The target is a bacterial type II restriction endonuclease of the TdeIII family, or possibly one domain of it: MNAEYRGLIANEFRNCVQGTIDRITRNEQTYRPFHTALLSEDVIFWSAFERSFSTSFGQRVIEELARLVALANGADDAAKQRETYIKIDEAVNNAIHNHIQELRDNVCQERDWDTTVQKISAIPNTGKTRTIRVISDLWWHKNGQDNFISLKTVKPNIDQTAVAKEDCLHLAFGVKNCNVYFGLPYNPFGEKRELYNFHPPMGIFDFRHDPVVLIGRDMWDTIGGVGCYDELLEIASQVGKETRESIRGLR

The starting binder is a nanobody (VHH): QLQLVESGGGLVQPGGSLRLSCEASGFEFPVDLMYWYRQAPGKQRELVAFIGYYSGTKYADSVKGRFTISRDNAKNTVYLQMNSLRPEDTAIYYCVTKETWTGRAEEYWGKGTPVTVSS

Backbone model:
């Protein structure tokens, strides 16, 4: 990506770390008597620092980085928390809802994305429609197509994952000629897709085979083009040279 | 009734300037993806400039640095500032919107406004 976007991305990383430093240096305390009694002050401090960083990074920073790399990769436009208003047939909507509920209740073993779409596509329409508002964590328009992604932390719970799949299905049936994705910004178990081993979301999507499930490199390179993931890590490493000095100065 | 109405075209000398306007009316949502196309006599239609609702702009190589697209969302209007005009910019200029709010992917065209650049 060009120097302007690299600079914006580097600033997002810097601001995330500085924001964490600012929050942790405030004189605010949570009363935790068992932790204080059993653990050192340094363990409690650095644990709080890491939690504060991870919350900020996993929520706002990931969405903004994804928006920036979409634009850097030639998206015509992109937006976070983007609303789409679809019309969907009531029978199709009911089928989507029932499928998601069956997956949540662990009474459906067929979670394959392509098979699910084929089954729902075969349902006769009633002719009655409703308008559904779908809020996407990121939308971008490129090459005449709308693209939608649900951006989650790397260990989402079953409810978060179920909502994301329902949104993906709504968009897939309500938006002409679009791509829908479920994205995790990295694989906490290692870079290979098959290493992912946090089970709750794996009951909703087929993490091995579903084309809409994007983990780590697959997510970033889909949004930002081939090599995007490695470039983000390179920028983070360069920023880290300065931010680690600031962090070390806190204690 | 859905309408895109272009204005601001006309006759201008080489090196001159024009400002085209495109006002959208009758749309349920604010227009989102806005395009200026042009078509010279005997030639294919070509994209001149694009502006997205949020942040995107793009220009054809032939107009970069000379043309500027902008929008006023409160007036549902898009502008094309054309500077340093050349005879090869002579064309009918069309305003086009593609809405993405509802997923229907519908495209709407204005009637066009003629621009002539000649001595």
């Amino acid at each position: 990506m060009n120097a302007e976007y690299r600079g914006l991305i580097a600033n997002e990383f810097r601001n995330c770390v500085q924001g964490t430093i600012d929050r942790i240096t405030r004189n605010e305390q949570t009363y935790r008597p068992f932790h204080t009694a059993l653990l050192s002050e340094d363990v409690i401090f650095w644990s709080a620092f890491e939690r504060s960083f991870s919350t900020s990074f996993g929520q706002r920073v990931i969405e903004e980085l994804a928006r920036l790399v979409a634009l850097a990769n030639g998206a015509d436009d992109a937006a976070k928390q983007r609303e789409t208003y679809i019309k969907i047939d009531e029978a199709v909507n009911n089928a989507i809802h029932n499928h998601i509920q069956e997956l949540r209740d662990n009474v459906c073993q067929e979670r394959d994305w392509d098979t699910t779409v084929q089954k729902i596509s075969a349902i006769p329409n009633t002719g009655k429609t409703r308008t559904i508002r779908v809020i996407s964590d990121l939308w971008w328009h490129k090459n005449g197509q709308d693209n939608f992604i649900s951006l989650k932390t790397v260990k989402p719970n079953i409810d978060q994952t179920a909502v994301a799949k329902e949104d993906c299905l709504h968009l897939a049936f309500g938006v002409k000629n679009c791509n829908v994705y479920f994205g995790l910004p990295y694989n906490p178990f290692g870079e290979k897709r098959e290493l992912y081993n946090f089970h709750p979301p794996m009951g909703i999507f087929d993490f091995r085979h579903d084309p809409v499930v994007l983990i780590g490199r697959d997510m970033w390179d889909t949004i930002g083009g081939v090599g995007c993931y490695d470039e983000l890590l390179e920028i983070a490493s360069q920023v880290g040279k300065e931010t680690r000095e600031s962090i070390r100065g806190l204690r | 009734q859905l309408q895109l109405v272009e204005s601001g075209g006309g006759l201008v000398q080489p090196g001159g300037s024009l400002r085209l306007s495109c006002e959208a009316s009758g749309f349920e949502f604010p227009v989102d993806l806005m395009y200026w196309y042009r078509q010279a006599p005997g030639k294919q239609r070509e994209l001149v400039a694009f502006i997205g609702y949020y942040s995107g702009t793009k220009y054809a190589d032939s107009v970069k640095g000379r043309f500027t697209i902008s929008r006023d969302n409160a007036k549902n209007t898009v502008y094309l500032q054309m500077n340093s005009l050349r005879p090869e910019d002579t064309a009918i200029y069309y305003c086009v919107t593609k809405e993405t709010w509802t997923g229907r992917a519908e495209e709407y065209w204005g009637k066009g406004t003629p621009v002539t650049v000649s001595s």

Residues are numbered sequentially along each chain, without an antibody numbering scheme. All structures and binding outcomes here are computed predictions, not measurements.

The site lies mostly on strands and loops of the target. The binder's CDR1 meets target R82, Y85 and H141, while CDR2 lies along target D76 and D77. CDR3 reaches target R82, Y85, G144, D146 and K176. Each mutant is made from, and compared with, the best design up to that point, called the parent sequence.

The first mutant changes L to F at position 33 in CDR1, where leucine rests against target H141. Predicted binding drops sharply. The mutant has no reliable placement on the target, so its contacts cannot be read, but a rigid aromatic ring may be too large for the space that leucine fills.

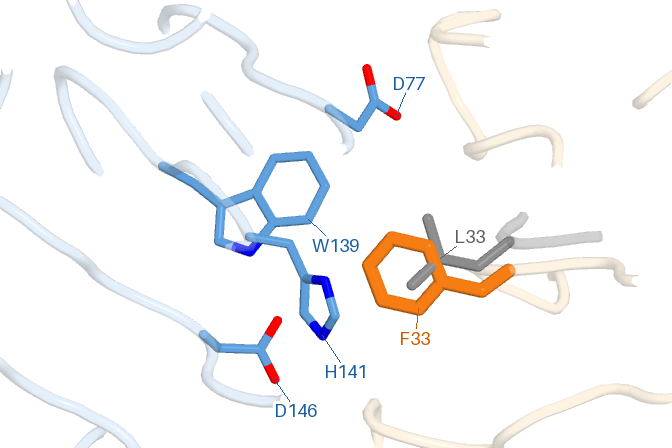
L to F at binder position 33, with the old side chain gray, the new one orange, and target D77, W139, H141 and D146 blue. Only one of the repeated predictions is pictured each time, with dashes for its possible hydrogen bonds; the text follows the consensus of the predictions, so the two can differ.

The next change is G to Q at position 103 in CDR3, where glycine forms a backbone-to-backbone hydrogen bond with target K176. Judged against the parent sequence, it confers greatly diminished binding in the model. No dependable complex emerges. Glutamine could in principle make the same backbone bond, so the trouble probably lies in its bulk or its narrower range of backbone angles.

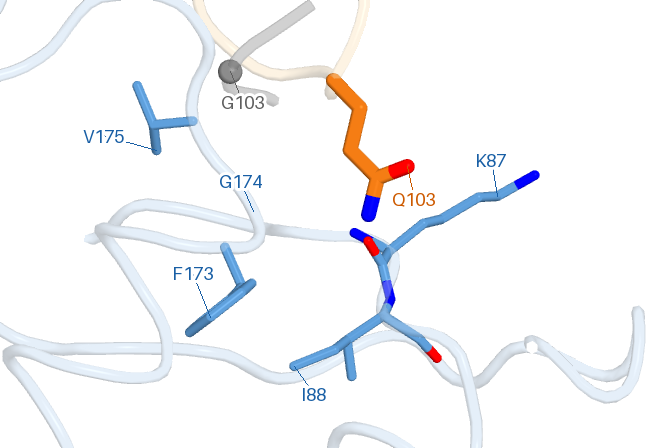
G to Q at position 103, overlaid on the parent's pose, with target K87, I88, F173, G174 and V175.

Binder T102 only grazes target Y85, I86 and G174. When T to A at position 102 is evaluated, the prediction is strongly unfavorable. The mutant's placement is uncertain, and such light contacts do not explain so large a loss. Threonine may help to shape the loop.

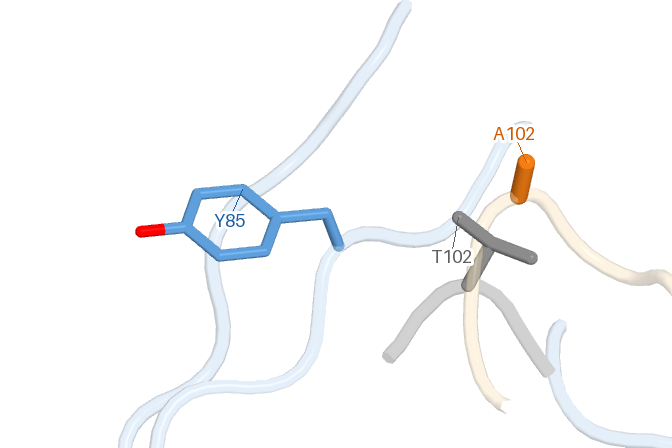
T to A at position 102, overlaid on the parent's pose, with target Y85.

In CDR2, G to D at position 52 replaces a residue that just brushes target D77. As far as predicted binding goes, the change is highly detrimental. The model finds no convincing complex, plausibly because the new carboxylate would crowd the acidic target residues D76 and D77 and be repelled by them.

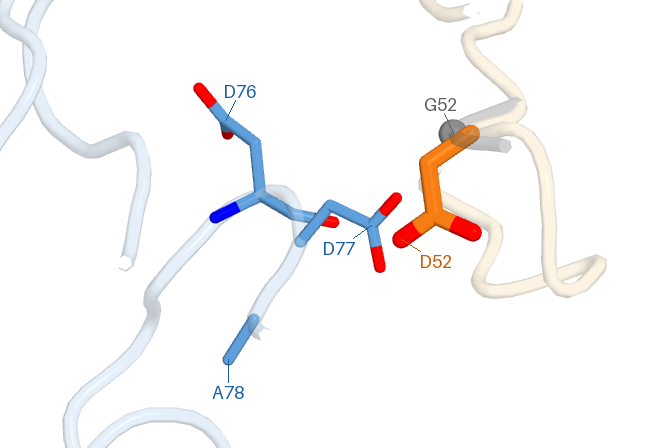
G to D at position 52, overlaid on the parent's pose, with target D76, D77 and A78.

G to N at position 103 puts a shorter amide in place of the glycine bonded to the backbone of target K176. Modelled binding falls steeply, and the binder has no well-defined position. Asparagine can often adopt backbone angles typical of glycine, so this result hints that space is limiting.

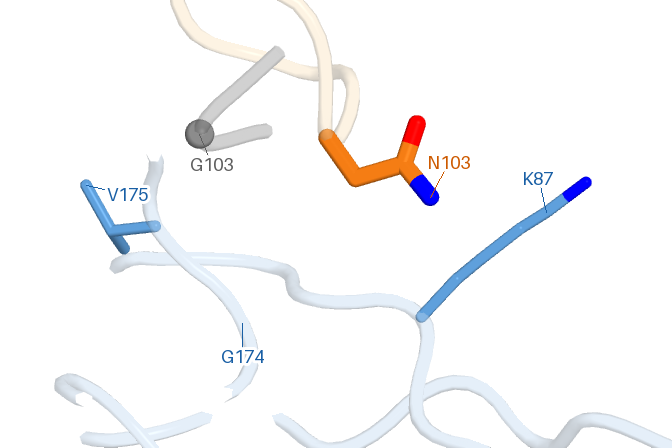
G to N at position 103, overlaid on the parent's pose, with target K87, G174 and V175.

T to I at position 57 alters a CDR2 residue that has no lasting contact with the target. Compared with the parent sequence, the mutant shows improved predicted binding, and I57 is carried forward. Isoleucine makes no lasting contact either, so the contacts do not explain the gain. It keeps threonine's branching while being more hydrophobic, and may pack better within the binder.

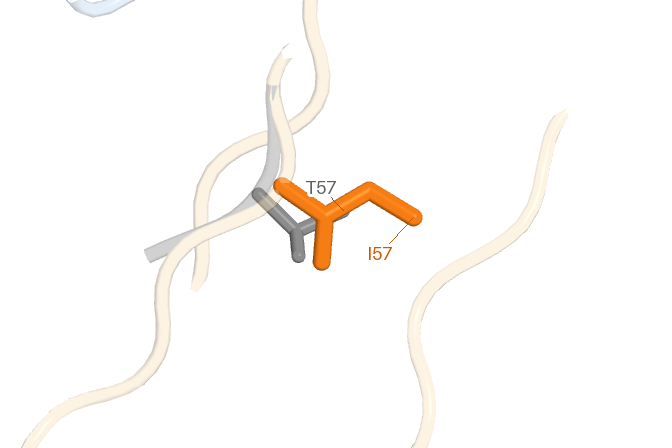
T to I at position 57, with no target residue near enough to be drawn.

G to L at position 103 brings a hydrophobic side chain to the residue paired with the backbone of target K176. The computed verdict is strongly unfavorable, with no trustworthy arrangement of the two proteins. Since leucine fares like the amides, polarity alone is unlikely to be the obstacle.

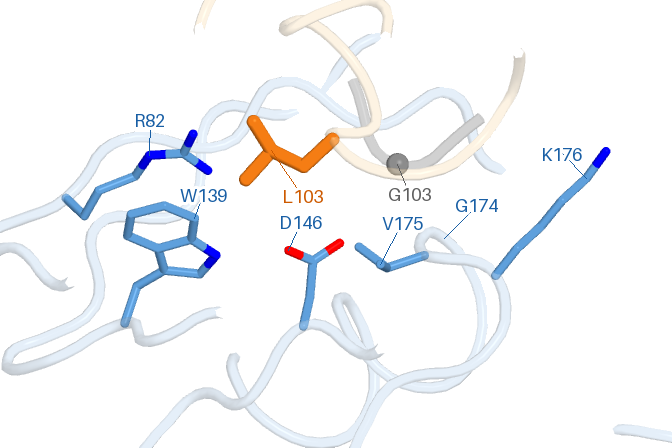
G to L at position 103, overlaid on the parent's pose, with target R82, W139, D146, G174, V175 and K176.

A to G at position 105 removes a methyl group from a CDR3 residue in marginal contact with target K176. For predicted binding the change is beneficial, and G105 joins I57 in the parent sequence. The glycine has no persistent target contact, so no new interaction accounts for the result. Its flexibility may let the loop settle with less strain.

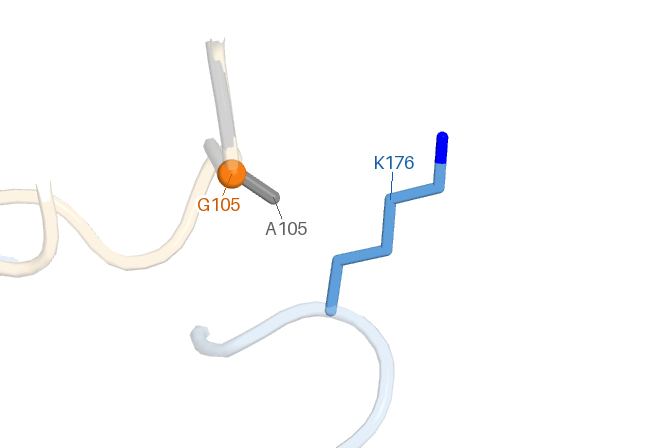
A to G at position 105, with target K176.

T to A at position 102 is now made in this updated parent, where threonine still skims target Y85, I86 and G174. Predicted binding again drops sharply, and no reliable complex is found. Whatever threonine supplies, perhaps support for the loop through its hydroxyl or its branching, binder I57 and G105 do not replace it.

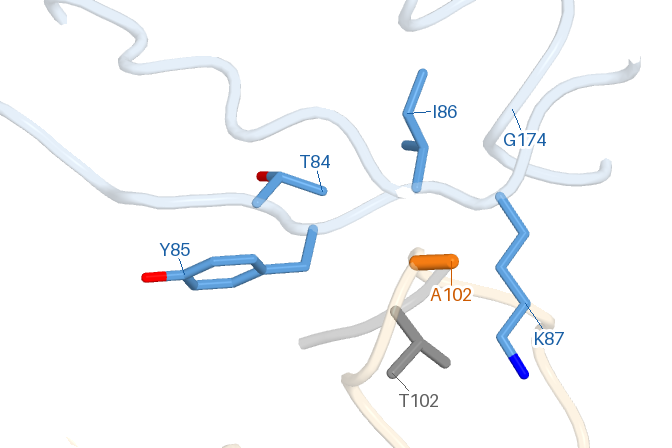
T to A at position 102, with target T84, Y85, I86, K87 and G174.

The next mutant changes T to Y at position 100. This CDR3 threonine hydrogen-bonds to target R82 through both backbone and side chain, and in the current parent it lies against target W139 and D146. Relative to that parent, tyrosine confers much weaker modelled binding. Its placement is unresolved. The ring probably does not fit, and it would carry the hydroxyl far from where threonine holds it.

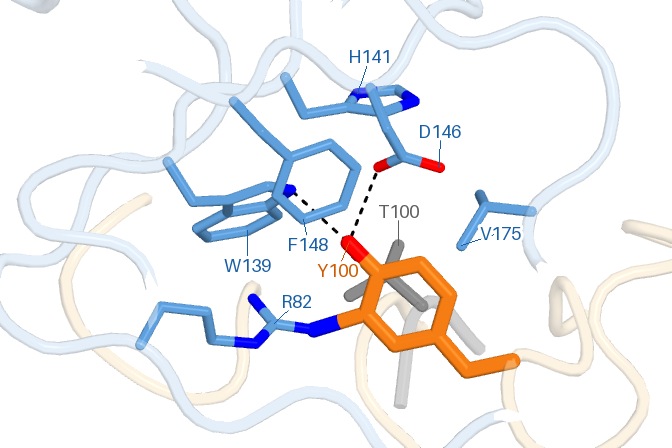
T to Y at position 100, with target R82, W139, H141, D146, F148 and V175.

G to V at position 103 sets a compact, branched side chain beside the backbone bond to target K176. The prediction is strongly unfavorable and offers no credible bound structure. Valine both adds bulk and restricts the backbone, and either could disturb the loop's close approach to the target.

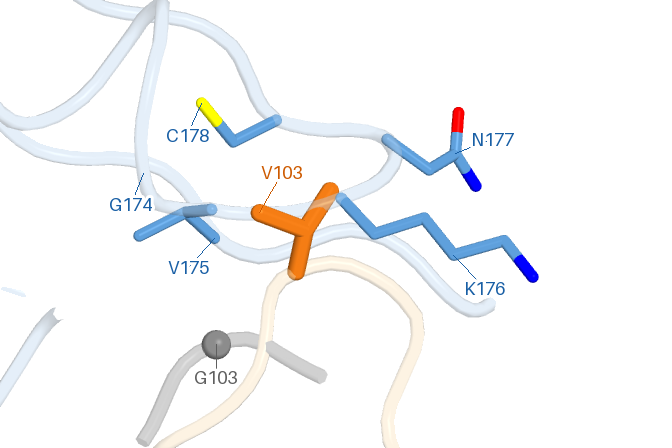
G to V at position 103, overlaid on the parent's pose, with target G174, V175, K176, N177 and C178.

G to H at position 56 replaces a CDR2 glycine whose backbone hydrogen-bonds to target D77 in the current parent. In the model, the change is highly detrimental to binding. Histidine presses against target L71, D76 and D77, but the backbone bond disappears. Binder S55 also loses its hydrogen bond to target R67 and its backbone bond to target D77, and binder T100 loses its backbone bond to target R82. Making room for the ring appears to shift the binder, at a cost that the added packing cannot repay.

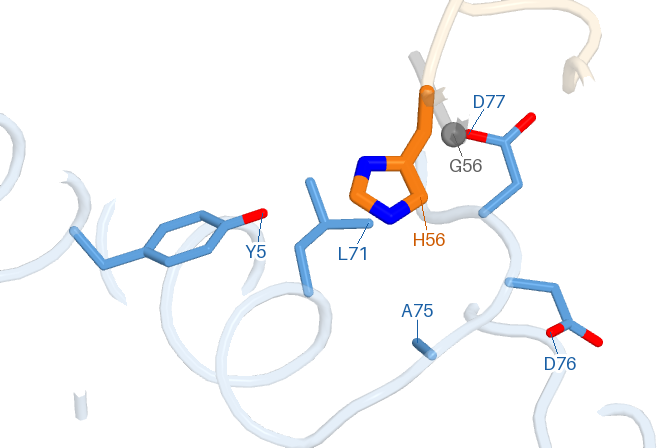
G to H at position 56, with target Y5, L71, A75, D76 and D77.

T to E at position 100 puts a negative charge where threonine bonds to target R82 and rests on target W139 and D146. Computed binding falls steeply, leaving no dependable view of the interface. A salt bridge to the arginine is conceivable, but glutamate is longer than threonine and would sit near the acidic target D146. Together with the tyrosine result, this suggests a space suited to a small residue.

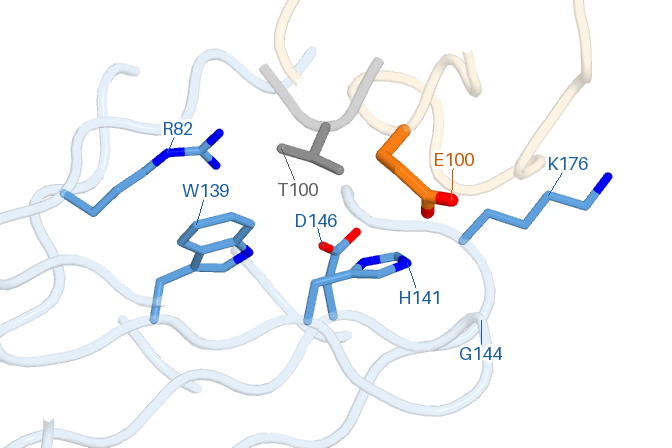
T to E at position 100, overlaid on the parent's pose, with target R82, W139, H141, G144, D146 and K176.

Y to W at position 35 enlarges a CDR1 aromatic residue that lightly touches target D76 and H141. Judged against the parent sequence, it confers improved predicted binding, and W35 is kept alongside I57 and G105. Tryptophan itself has no stable target contact, but binder K98 gains a hydrogen bond to target H141. The benefit may therefore be indirect, with the larger ring helping to position its neighbours.

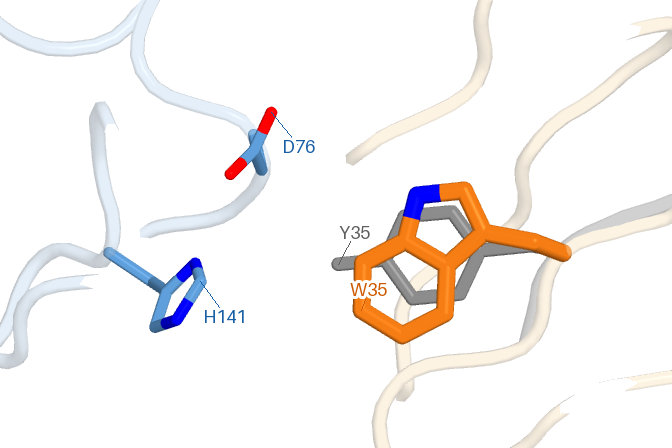
Y to W at position 35, with target D76 and H141.

G to S at position 52 adds a small, neutral side chain where glycine brushes target D77. The predicted effect on binding is strongly unfavorable. Serine touches target D77 and hydrogen-bonds to it, yet binder G56 loses its backbone bond to that aspartate, and binder T100 no longer rests on target D146. Since serine and aspartate both fare poorly here, lack of room is a likelier common cause than charge.

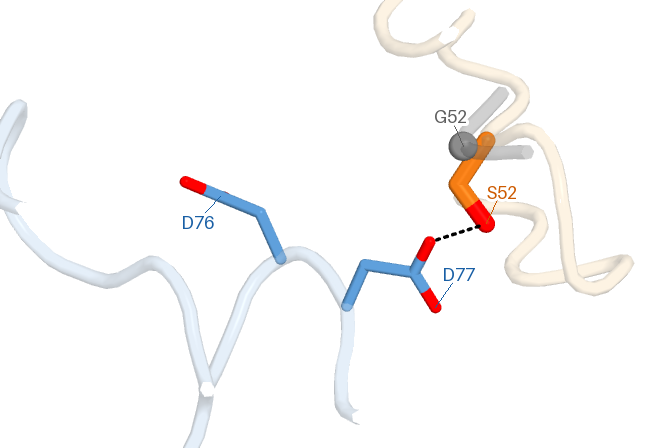
G to S at position 52, with target D76 and D77.

Y to E at position 53 alters a CDR2 residue that bonds to target D77 through its backbone. As far as modelled binding goes, the change is highly detrimental. The backbone bond survives and binder W35 gains contact with target H141, but binder W101 no longer lies against target R82. Tyrosine may help to organize the surrounding loops, and a negative charge is probably unwelcome beside the target's aspartates.

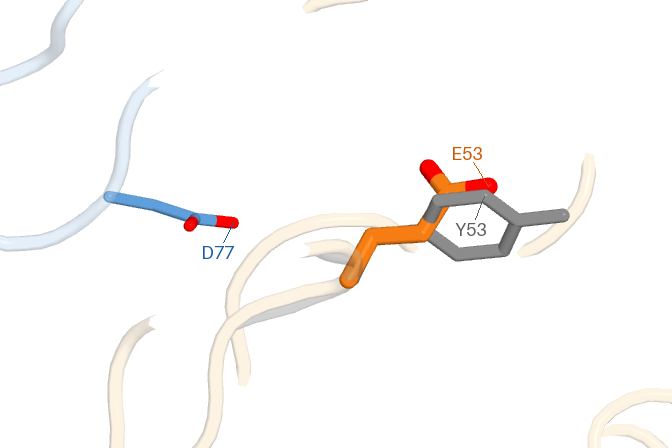
Y to E at position 53, with target D77.

L to R at position 33 exchanges the leucine resting on target H141 for a long, positively charged residue. Predicted binding drops sharply, and the binder cannot be placed with confidence. Acidic target residues lie nearby, but arginine, like phenylalanine, seems a poor fit for the space that leucine occupies.

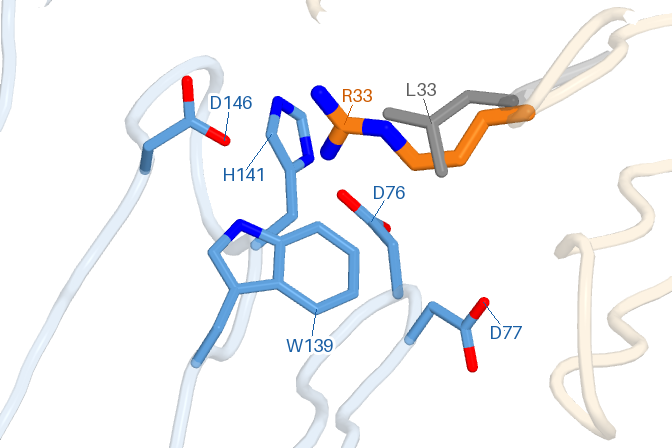
L to R at position 33, overlaid on the parent's pose, with target D76, D77, W139, H141 and D146.

The best design of the series combines Y to W at position 35, T to I at position 57 and A to G at position 105. Its predicted binding is far better than that of the starting nanobody, and its interface is modelled with confidence.

Its sequence is: QLQLVESGGGLVQPGGSLRLSCEASGFEFPVDLMWWYRQAPGKQRELVAFIGYYSGIKYADSVKGRFTISRDNAKNTVYLQMNSLRPEDTAIYYCVTKETWTGRGEEYWGKGTPVTVSS

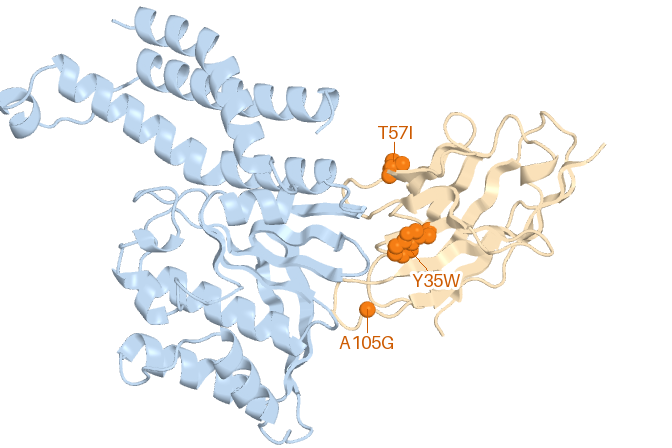
The whole final complex, with the target pale blue, the binder pale orange, and the side chains that differ from the start as orange spheres.

Against this target, the predictions favor a binder whose backbone can approach closely. In CDR2, the backbone from Y53 to G56 hydrogen-bonds to target D77, with glycine preferred at positions 52 and 56 and tyrosine preferred to glutamate at 53. In CDR3, G103 pairs with the backbone of target K176, and none of the replacements tried is tolerated. Binder position 100 favors a small hydrogen-bonding residue facing target R82, position 102 favors threonine over alanine, and position 33 favors a medium-sized aliphatic side chain against target H141.

Other contacts carry the modelled interface but are not varied here. Binder D32 and K58 form salt bridges with target R82 and D76, respectively, and binder K98 hydrogen-bonds to target H141 and G144. Among the binder's aromatic residues, F29 meets target Y85, F50 meets target D76, and Y54 and W101 both lie against target R82.

The predicted gains come from binder W35, I57 and G105, none of which holds a steady target contact in the best design. At the closely fitted positions, the predictions weigh against added bulk, against acidic side chains near target D76, D77 or D146, and against new side-chain contacts that come at the expense of backbone hydrogen bonds.